The target is a bacterial HigA family addiction module antidote protein.

Target sequence: MNLLDYLNWLDANREAFPVKRATKPIPKHPGRVLREEFIDKLGMSQSDLARKLDCRFAKINEILNEKRAITPEFAIQLEALLGLPAETWVSLQAEYDLWRARQRAAG

Starting antibody Fv, numbered sequentially along each chain: VH: EVQLVESGGGLVQPGGSLRLSCAASGFTLSSYWTHWVRQAPGKGLEWVASISPILDTISYADSVKGRFTISADTSKNTAYLQMNSLRAEDTAVYYCARDGKIVYDPSSGTLSRYIDYWGQGTLVTVSS VL: DIQMTQSPSSLSASVGDRVTITCRASQSISNYLAWYQQKPGKAPKLLIYSASSLQSGVPSRFSGSRSGTDFTLTISSLQPEDFATYYCQQDRTKRLTFGQGTKVEIK

The two are predicted to dock like this:
């Protein structure tokens, strides 16, 4: 016997079986990492960065405002200039894109 | 092998000048941050100045700003510390050091850099 | 600037003892902390980076931990070669700061 007794037991023992759920942090867009860890921390200017990367100011600005993705080709340029591996830049972008796709699917 | 070799230390009178050199081998100095860190006799470590040649970025400790100039000559793979208006409190062993390792921590979303190589140091004595 | 307050200034311990050195930051520095060992007449050597990560070639008796703005270096079983001065260093900003050091003397 019986389903009701079993359900009451589960309810009464809920605290004996804690499920630890990690709050999933919102992944940082790689442009935010670029802004916080290089621009702000080191006092770099966006125009100097654009010049050193041989790209338009608008591209840097859009990346820093999280409006433009970092491509693998650009990640290689960032590695050469800043020292953080291209694989890290690409992984940051992929984690962010996946999080965004999941947000859209959830509704 | 990664090596950093300081030179140019010595005895100098207050108000005098010295230029320290940090010769790098086994890596391209311009691609890394170079720091000068000093240690007065019997005292702790004190950061002095930093340069990244590729990023065109320099910073100084308040205690030396206006008196010391950090620079690099990429063709010689060497960093320099020009020390002017020297004072008795500048007496120390001066180390150059490379900040070369960047580590990303995905759990905190932060980067860290840390000094992975130090030179042997060069002694600067400022005394009458 | 971020002040790093290290304690104790010195300590004496026997071979085999567990030794704990603490470092407190004047503000949050996340995991941006390194520990260095310096032996008399030598340059400092990196032990721990990112608060708790062990540098390659460093014995496993060394460990680091963080609780808020308090950081701890632990030597689980002190050895004769661990006689040295230990420094913490923050890397949160481009203006590096070190703790004042802790001298460890072997009884």
């Amino acid at each position: 016997m019986n389903l009701l007794d079993y359900l009451n037991w589960l309810d009464a023992n809920r605290e004996a079986f804690p499920v630890k759920r990690a709050t999933k942090p919102i992944p940082k867009h790689p442009g935010r990492v670029l802004r916080e860890e290089f621009i702000d921390k080191l006092g770099m200017s966006q125009s100097d960065l654009a010049r050193k990367l041989d790209c338009r100011f608008a591209k840097i600005n859009e990346i820093l405002n999280e409006k433009r993705a970092i491509t693998p080709e650009f990640a290689i340029q960032l590695e050469a200039l800043l020292g953080l591996p291209a694989e890290t830049w690409v992984s940051l972008q992929a984690e962010y894109d996946l999080w965004r796709a999941r947000q859209r699917a959830a509704g | 092998e990664v090596q950093l070799v300081e030179s140019g230390g010595g005895l100098v009178q207050p108000g005098g000048s010295l230029r320290l050199s940090c010769a790098a081998s086994g890596f391209t100095l311009s691609s890394y941050w170079t720091h000068w860190v000093r240690q007065a006799p019997g005292k702790g470590l004190e950061w002095v100045a930093s340069i990244s040649p590729i990023l065109d970025t320099i910073s100084y400790a308040d205690s030396v700003k206006g008196r010391f100039t950090i620079s690099a000559d990429t063709s010689k793979n060497t960093a320099y510390l020009q020390m002017n208006s020297l004072r008795a409190e500048d007496t120390a062993v001066y180390y150059c050091a490379r900040d070369g390792k960047i580590v990303y921590d995905p759990s905190s979303g932060t980067l860290s850099r840390y000094i992975d190589y130090w030179g042997q140091g060069t002694l600067v004595t400022v005394s009458s | 600037d971020i002040q790093m307050t290290q304690s104790p200034s010195s300590l004496s311990a026997s071979v085999g003892d567990r030794v704990t050195i603490t470092c407190r930051a004047s503000q949050s520095i996340s995991n941006y902390l390194a520990w260095y060992q310096q032996k008399p007449g030598k340059a400092p050597k990196l032990l721990i980076y990112s608060a708790s990560s062990l540098q390659s070639g460093v014995p496993s008796r060394f460990s680091g931990s963080r609780s808020g703005t308090d950081f701890t270096l632990t030597i689980s079983s002190l050895q004769p070669e661990d006689f040295a001065t230990y420094y913490c260093q923050q890397d949160r900003t481009k203006r590096l700061t070190f703790g004042q050091g802790t001298k460890v003397e072997i009884k």

All structures and binding outcomes here come from computational prediction, not from measurement.

## Design 1: heavy 55 and 113

Do heavy L55F and R113N compromise recognition of the target? Yes, predicted recognition is severely compromised, and the parent stays. Heavy L55 in CDR-H2 rests against target M44 and L81, while heavy R113 in CDR-H3 sits near the like-charged target K41. Phenylalanine may crowd the leucine's spot, but with no reliable bound structure, neither change can be singled out.

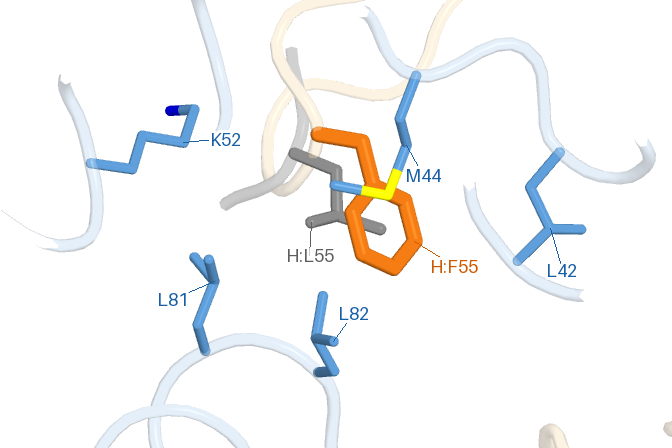
Heavy L55F near target M44 and L81, with the old side chain gray, the new one orange and target residues blue. Throughout, dashed lines are the polar contacts of just the one model drawn; the text goes by what most predictions agree on, which may be fewer bonds.

## Design 2: light 32 and 93

Are light Y32R and T93V a gain, a loss or a wash? A large predicted loss, so both are dropped. Light Y32 in CDR-L1 lies against target E37 and hydrogen-bonds to it, and light T93 in CDR-L3 only grazes target K41. Arginine could suit the glutamate yet be repelled by the nearby lysine, though no dependable pose emerges to test that idea.

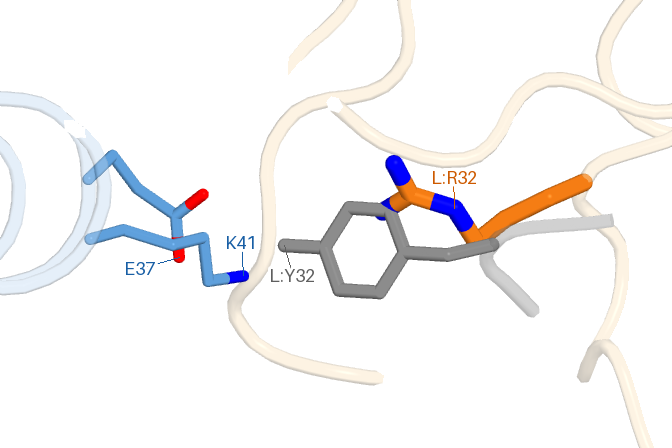
Light Y32R beside target E37 and K41.

## Design 3: heavy 109 and light 94

Would heavy G109Y and light K94R hurt how this binder sticks? No, they are predicted to help, and this becomes the parent. Heavy G109 in CDR-H3 offers only a backbone hydrogen bond to target K28, whereas tyrosine lays a ring against target P27, K28 and L92. Light 94 in CDR-L3 touches target L42 either way. Heavy I102 also reaches target F38, and heavy R113 reaches target L42. The ring's added surface is a plausible cause, but the changes are not separated.

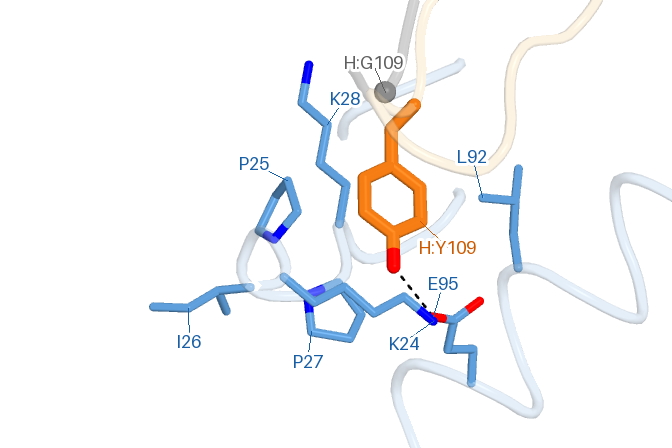
Heavy G109Y with target P27, K28 and L92.

## Design 4: heavy 104

Is heavy Y104F something you would regret ordering? No, predicted binding improves, and the change is carried forward. This CDR-H3 ring keeps target T88 and L92 and adds target L84, although heavy I102 lets go of target F38. Only a hydroxyl is removed, which suggests that this largely nonpolar patch prefers a plain ring.

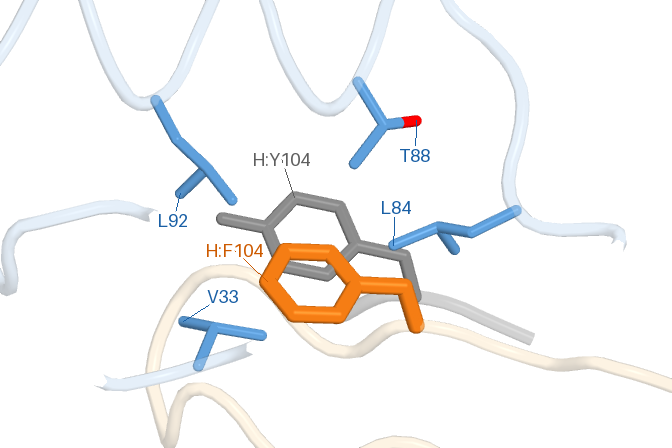
Heavy Y104F among target V33, L84, T88 and L92.

## Design 5: heavy 104 and light 92

Do heavy F104Y and light R92K weaken recognition? Yes, it is predicted to suffer, and the parent stands. With its hydroxyl back, heavy 104 loses target L84. Heavy I102 trades target G83 for F38, and heavy Y109 loses both a contact with target V33 and a hydrogen bond to the target K28 backbone, which it has in the parent. Light 92 in CDR-L3 just brushes target K41 before and after. Given design 4, the reversal is the likelier cause.

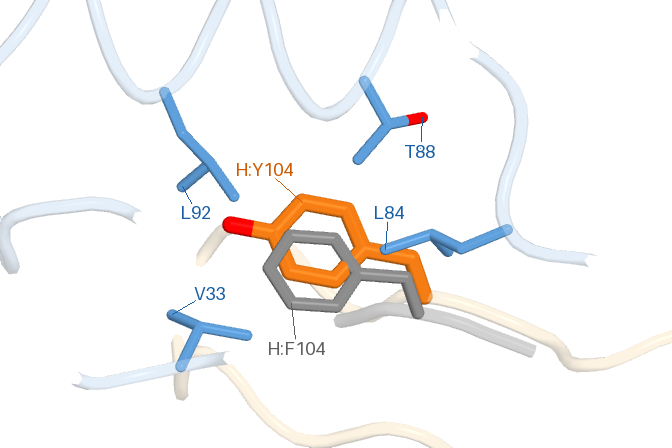
Heavy F104Y among target V33, L84, T88 and L92.

## Design 6: light 91 and 92

A quick check on light D91T and R92M: gain, loss or wash? A steep computed loss, and neither is kept. Light D91 in CDR-L3 makes a backbone hydrogen bond with target K41, which light R92 scarcely meets. Threonine removes a negative charge beside that lysine and may disturb the loop, but the complex is too uncertain to assign blame.

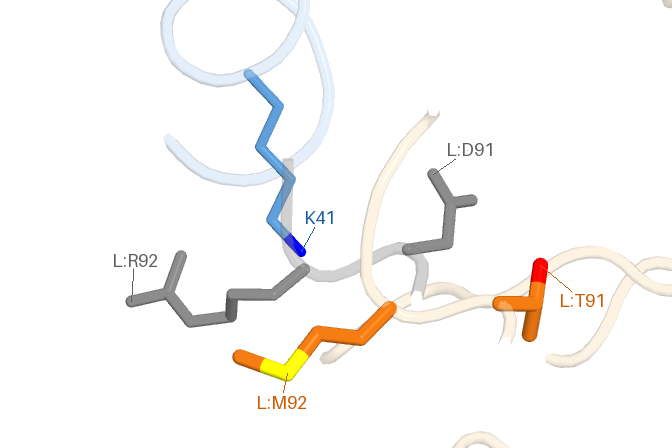
Light D91T and R92M next to target K41.

## Design 7: heavy 110

Would heavy T110I hurt the binder's grip? Yes, it is predicted to hurt badly, so threonine stays. Both residues only skim target E37 from CDR-H3, and heavy F104 even gains target V33. The contacts do not explain this result.

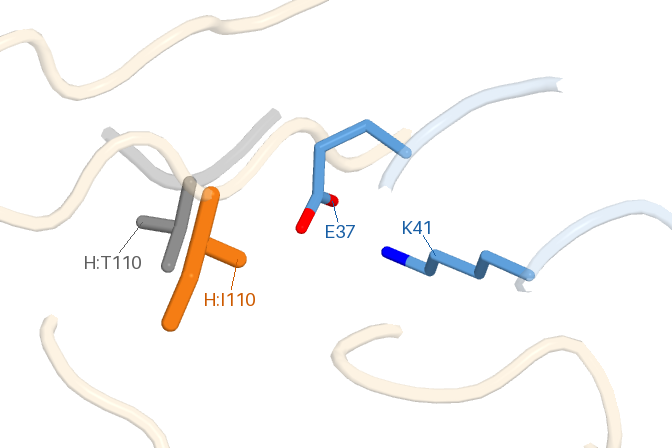
Heavy T110I near target E37 and K41.

## Design 8: heavy 57 and 111

Would you regret ordering heavy T57R with L111F? Probably, since predicted binding gets worse, and the parent remains. Heavy T57 in CDR-H2 hardly reaches target L42 and M44. Arginine hydrogen-bonds to the target L42 backbone, leans on M44 and forms a salt bridge with D48.

In CDR-H3, heavy L111 nestles against target E37, F38 and L84, with backbone hydrogen bonds to E37 and K41. Phenylalanine loses those bonds and F38, which heavy I102 picks up. It instead touches target V33 and L92, both of which heavy Y109 gives up. The bulky ring may displace the loop, costing more than the arginine adds.

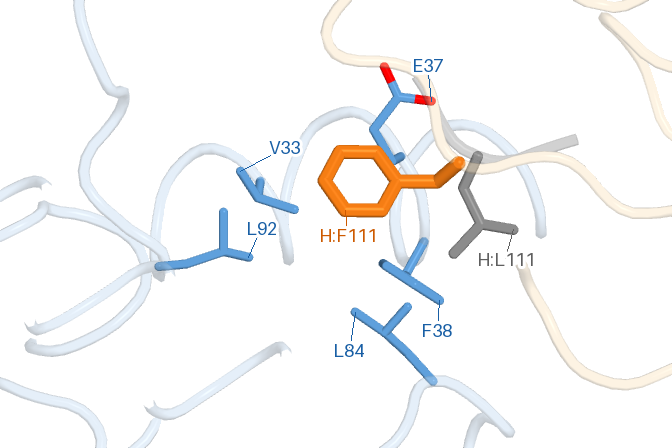
Heavy L111F among target V33, E37, F38, L84 and L92.

## Design 9: heavy 109

Does heavy Y109F compromise recognition? Yes, drastically in the prediction, so tyrosine is retained. Phenylalanine still meets target K28 and L92, but loses P27, V33 and the hydrogen bond to the K28 backbone. Heavy L55 also slips off target M44. The hydroxyl appears to anchor this ring, so the same removal that helps at heavy 104 is costly here.

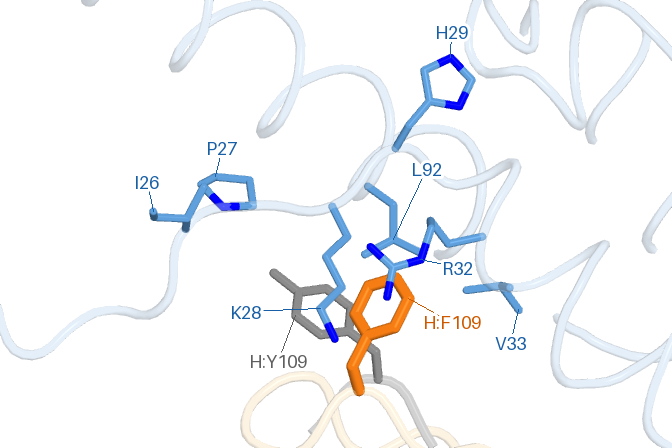
Heavy Y109F with target P27, K28, V33 and L92.

## Design 10: heavy 111 and light 32

Do heavy L111V and light Y32Q add up to a gain, a loss or a wash? A predicted gain, making this the new parent. Valine preserves the leucine's contacts with target E37, F38 and L84 and its backbone bonds to E37 and K41. Glutamine gives up the tyrosine's hydrogen bond to target E37, so that bond seems dispensable. Meanwhile heavy R113 gains a hydrogen bond to the target L82 backbone, and light R94 reaches target K41. Smaller side chains may let the loops settle closer, though neither change is tested alone.

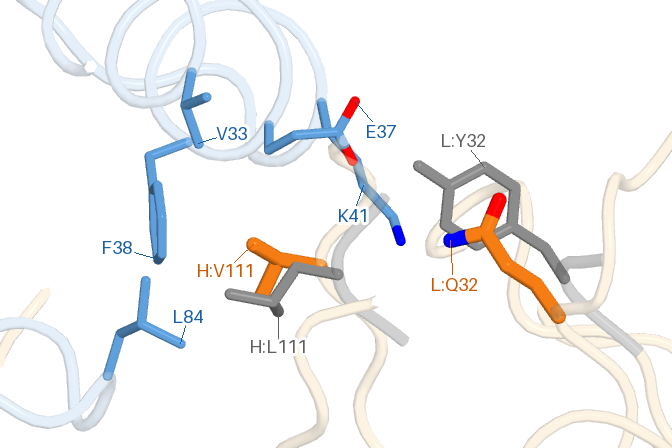
Heavy L111V and light Y32Q around target E37, F38, K41 and L84.

## Design 11: heavy 109 and 113

Would heavy Y109L and R113P harm attachment to the target? Yes, the predicted harm is severe, and both are discarded. No trustworthy pose remains. Leucine lacks the ring and hydroxyl that heavy Y109 presents to target P27, K28, V33 and L92. Proline cannot donate the arginine's hydrogen bond to target L82 and may distort CDR-H3. Either could be responsible.

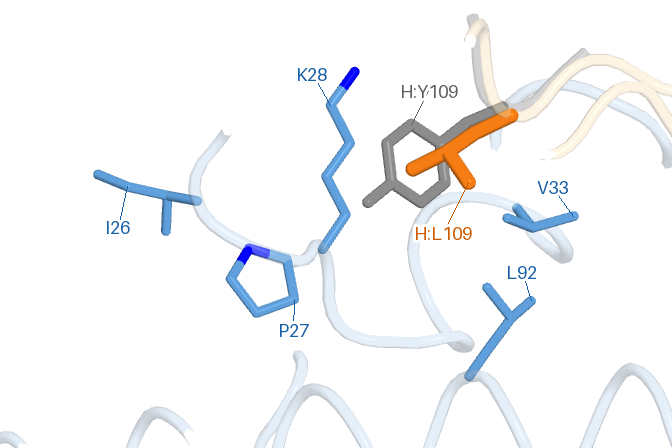
Heavy Y109L facing target P27, K28, V33 and L92.

## Design 12: heavy 99 and light 94

Are heavy D99N and light R94I an order you would regret? Not really, as predicted binding is about the same, and the parent is kept. Heavy 99 in CDR-H3 has no lasting target contact in either form. Light I94 loses target K41 but holds L42, suggesting that nonpolar contact matters more here than positive charge.

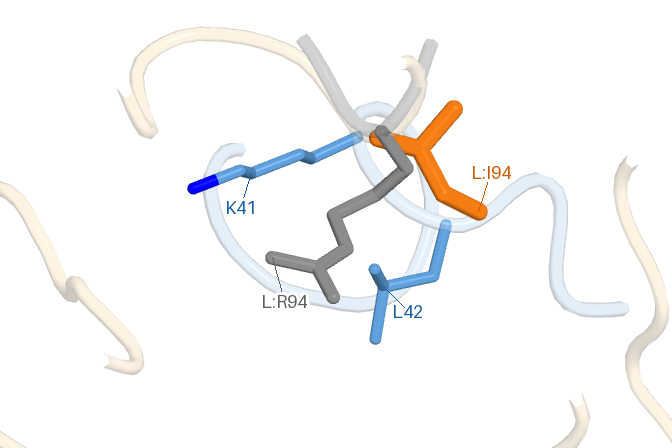
Light R94I beside target K41 and L42.

## Design 13: heavy 109 and light 94

Do heavy Y109N and light R94H impair recognition? Yes, modelled recognition declines, so neither is adopted. Asparagine keeps only a contact with target K28, losing the backbone bond along with P27, V33 and L92. Histidine stays on target L42 and swaps its packing against K41 for a hydrogen bond to that backbone. Since light 94 seems tolerant, the missing tyrosine is the likelier reason.

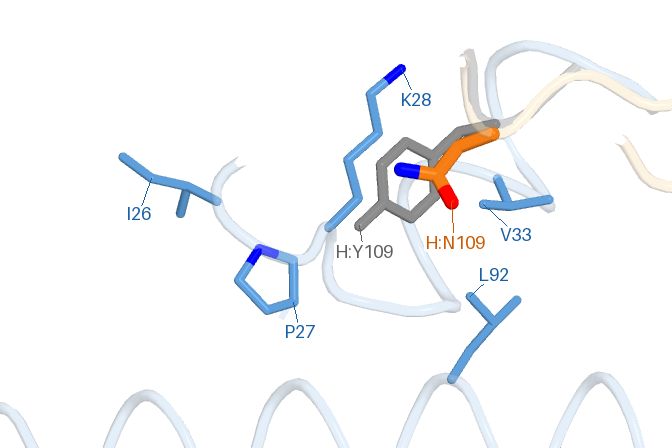
Heavy Y109N facing target P27, K28, V33 and L92.

## Design 14: heavy 102

Is heavy I102A a gain, a loss or a wash? A predicted wash, leaving the parent in place. Alanine in this CDR-H3 position loses target G83 but still touches L84, and heavy D56 gains packing against target K52. The isoleucine's extra bulk apparently contributes little.

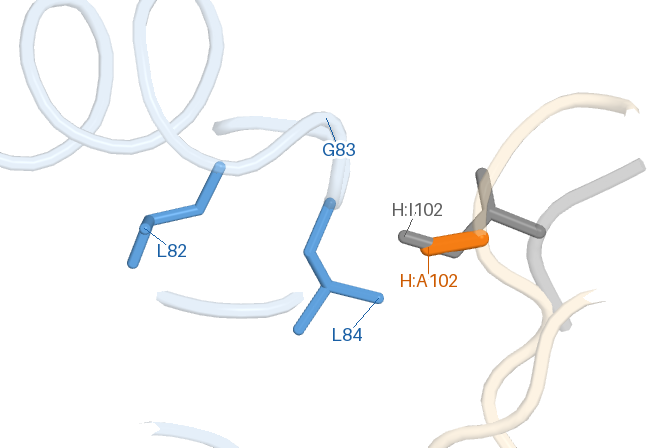
Heavy I102A near target L82, G83 and L84.

## What this target wants

The best overall is design 10, carrying heavy Y104F, G109Y and L111V with light Y32Q and K94R. It is predicted to bind far better than the starting antibody, with a confidently modelled interface.

Its sequence: VH: EVQLVESGGGLVQPGGSLRLSCAASGFTLSSYWTHWVRQAPGKGLEWVASISPILDTISYADSVKGRFTISADTSKNTAYLQMNSLRAEDTAVYYCARDGKIVFDPSSYTVSRYIDYWGQGTLVTVSS VL: DIQMTQSPSSLSASVGDRVTITCRASQSISNQLAWYQQKPGKAPKLLIYSASSLQSGVPSRFSGSRSGTDFTLTISSLQPEDFATYYCQQDRTRRLTFGQGTKVEIK

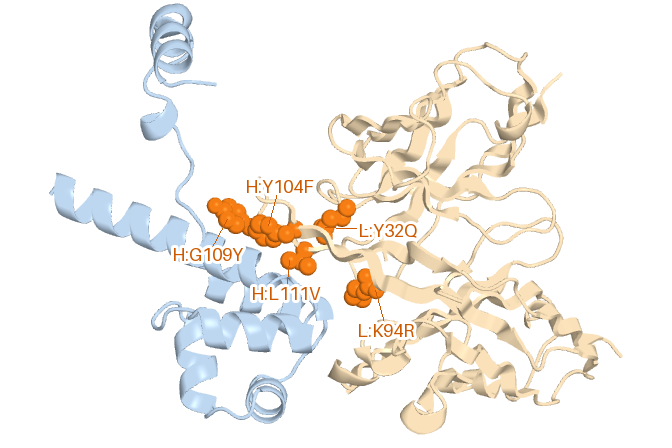
The final complex, with the target pale blue, the binder pale orange and side chains that differ from the start as orange spheres.

The predictions favor an interface centered on CDR-H3. Heavy 109 wants tyrosine, covering target P27, K28, V33 and L92 while bonding to the K28 backbone. Heavy 104 prefers phenylalanine against target T88 and L92. Heavy 111 suits a compact aliphatic residue that meets target F38 and L84 and keeps its backbone bonds to E37 and K41.

Around this core, the favored design keeps heavy W33 on target L42, heavy I54 and L55 on L81, and heavy R113 bonded to the L82 backbone. Heavy D56 and light D91 form salt bridges with target K52 and K41, respectively. These roles are not tested individually. Heavy 102 and light 94 appear more forgiving.

The predictions argue against replacing heavy Y109, restoring the hydroxyl at heavy 104 or putting isoleucine at heavy 110. They also suggest caution with bulky rings at heavy 55 and 111, arginine at light 32, and replacements of heavy R113 or light D91, although those changes only fare poorly as parts of pairs.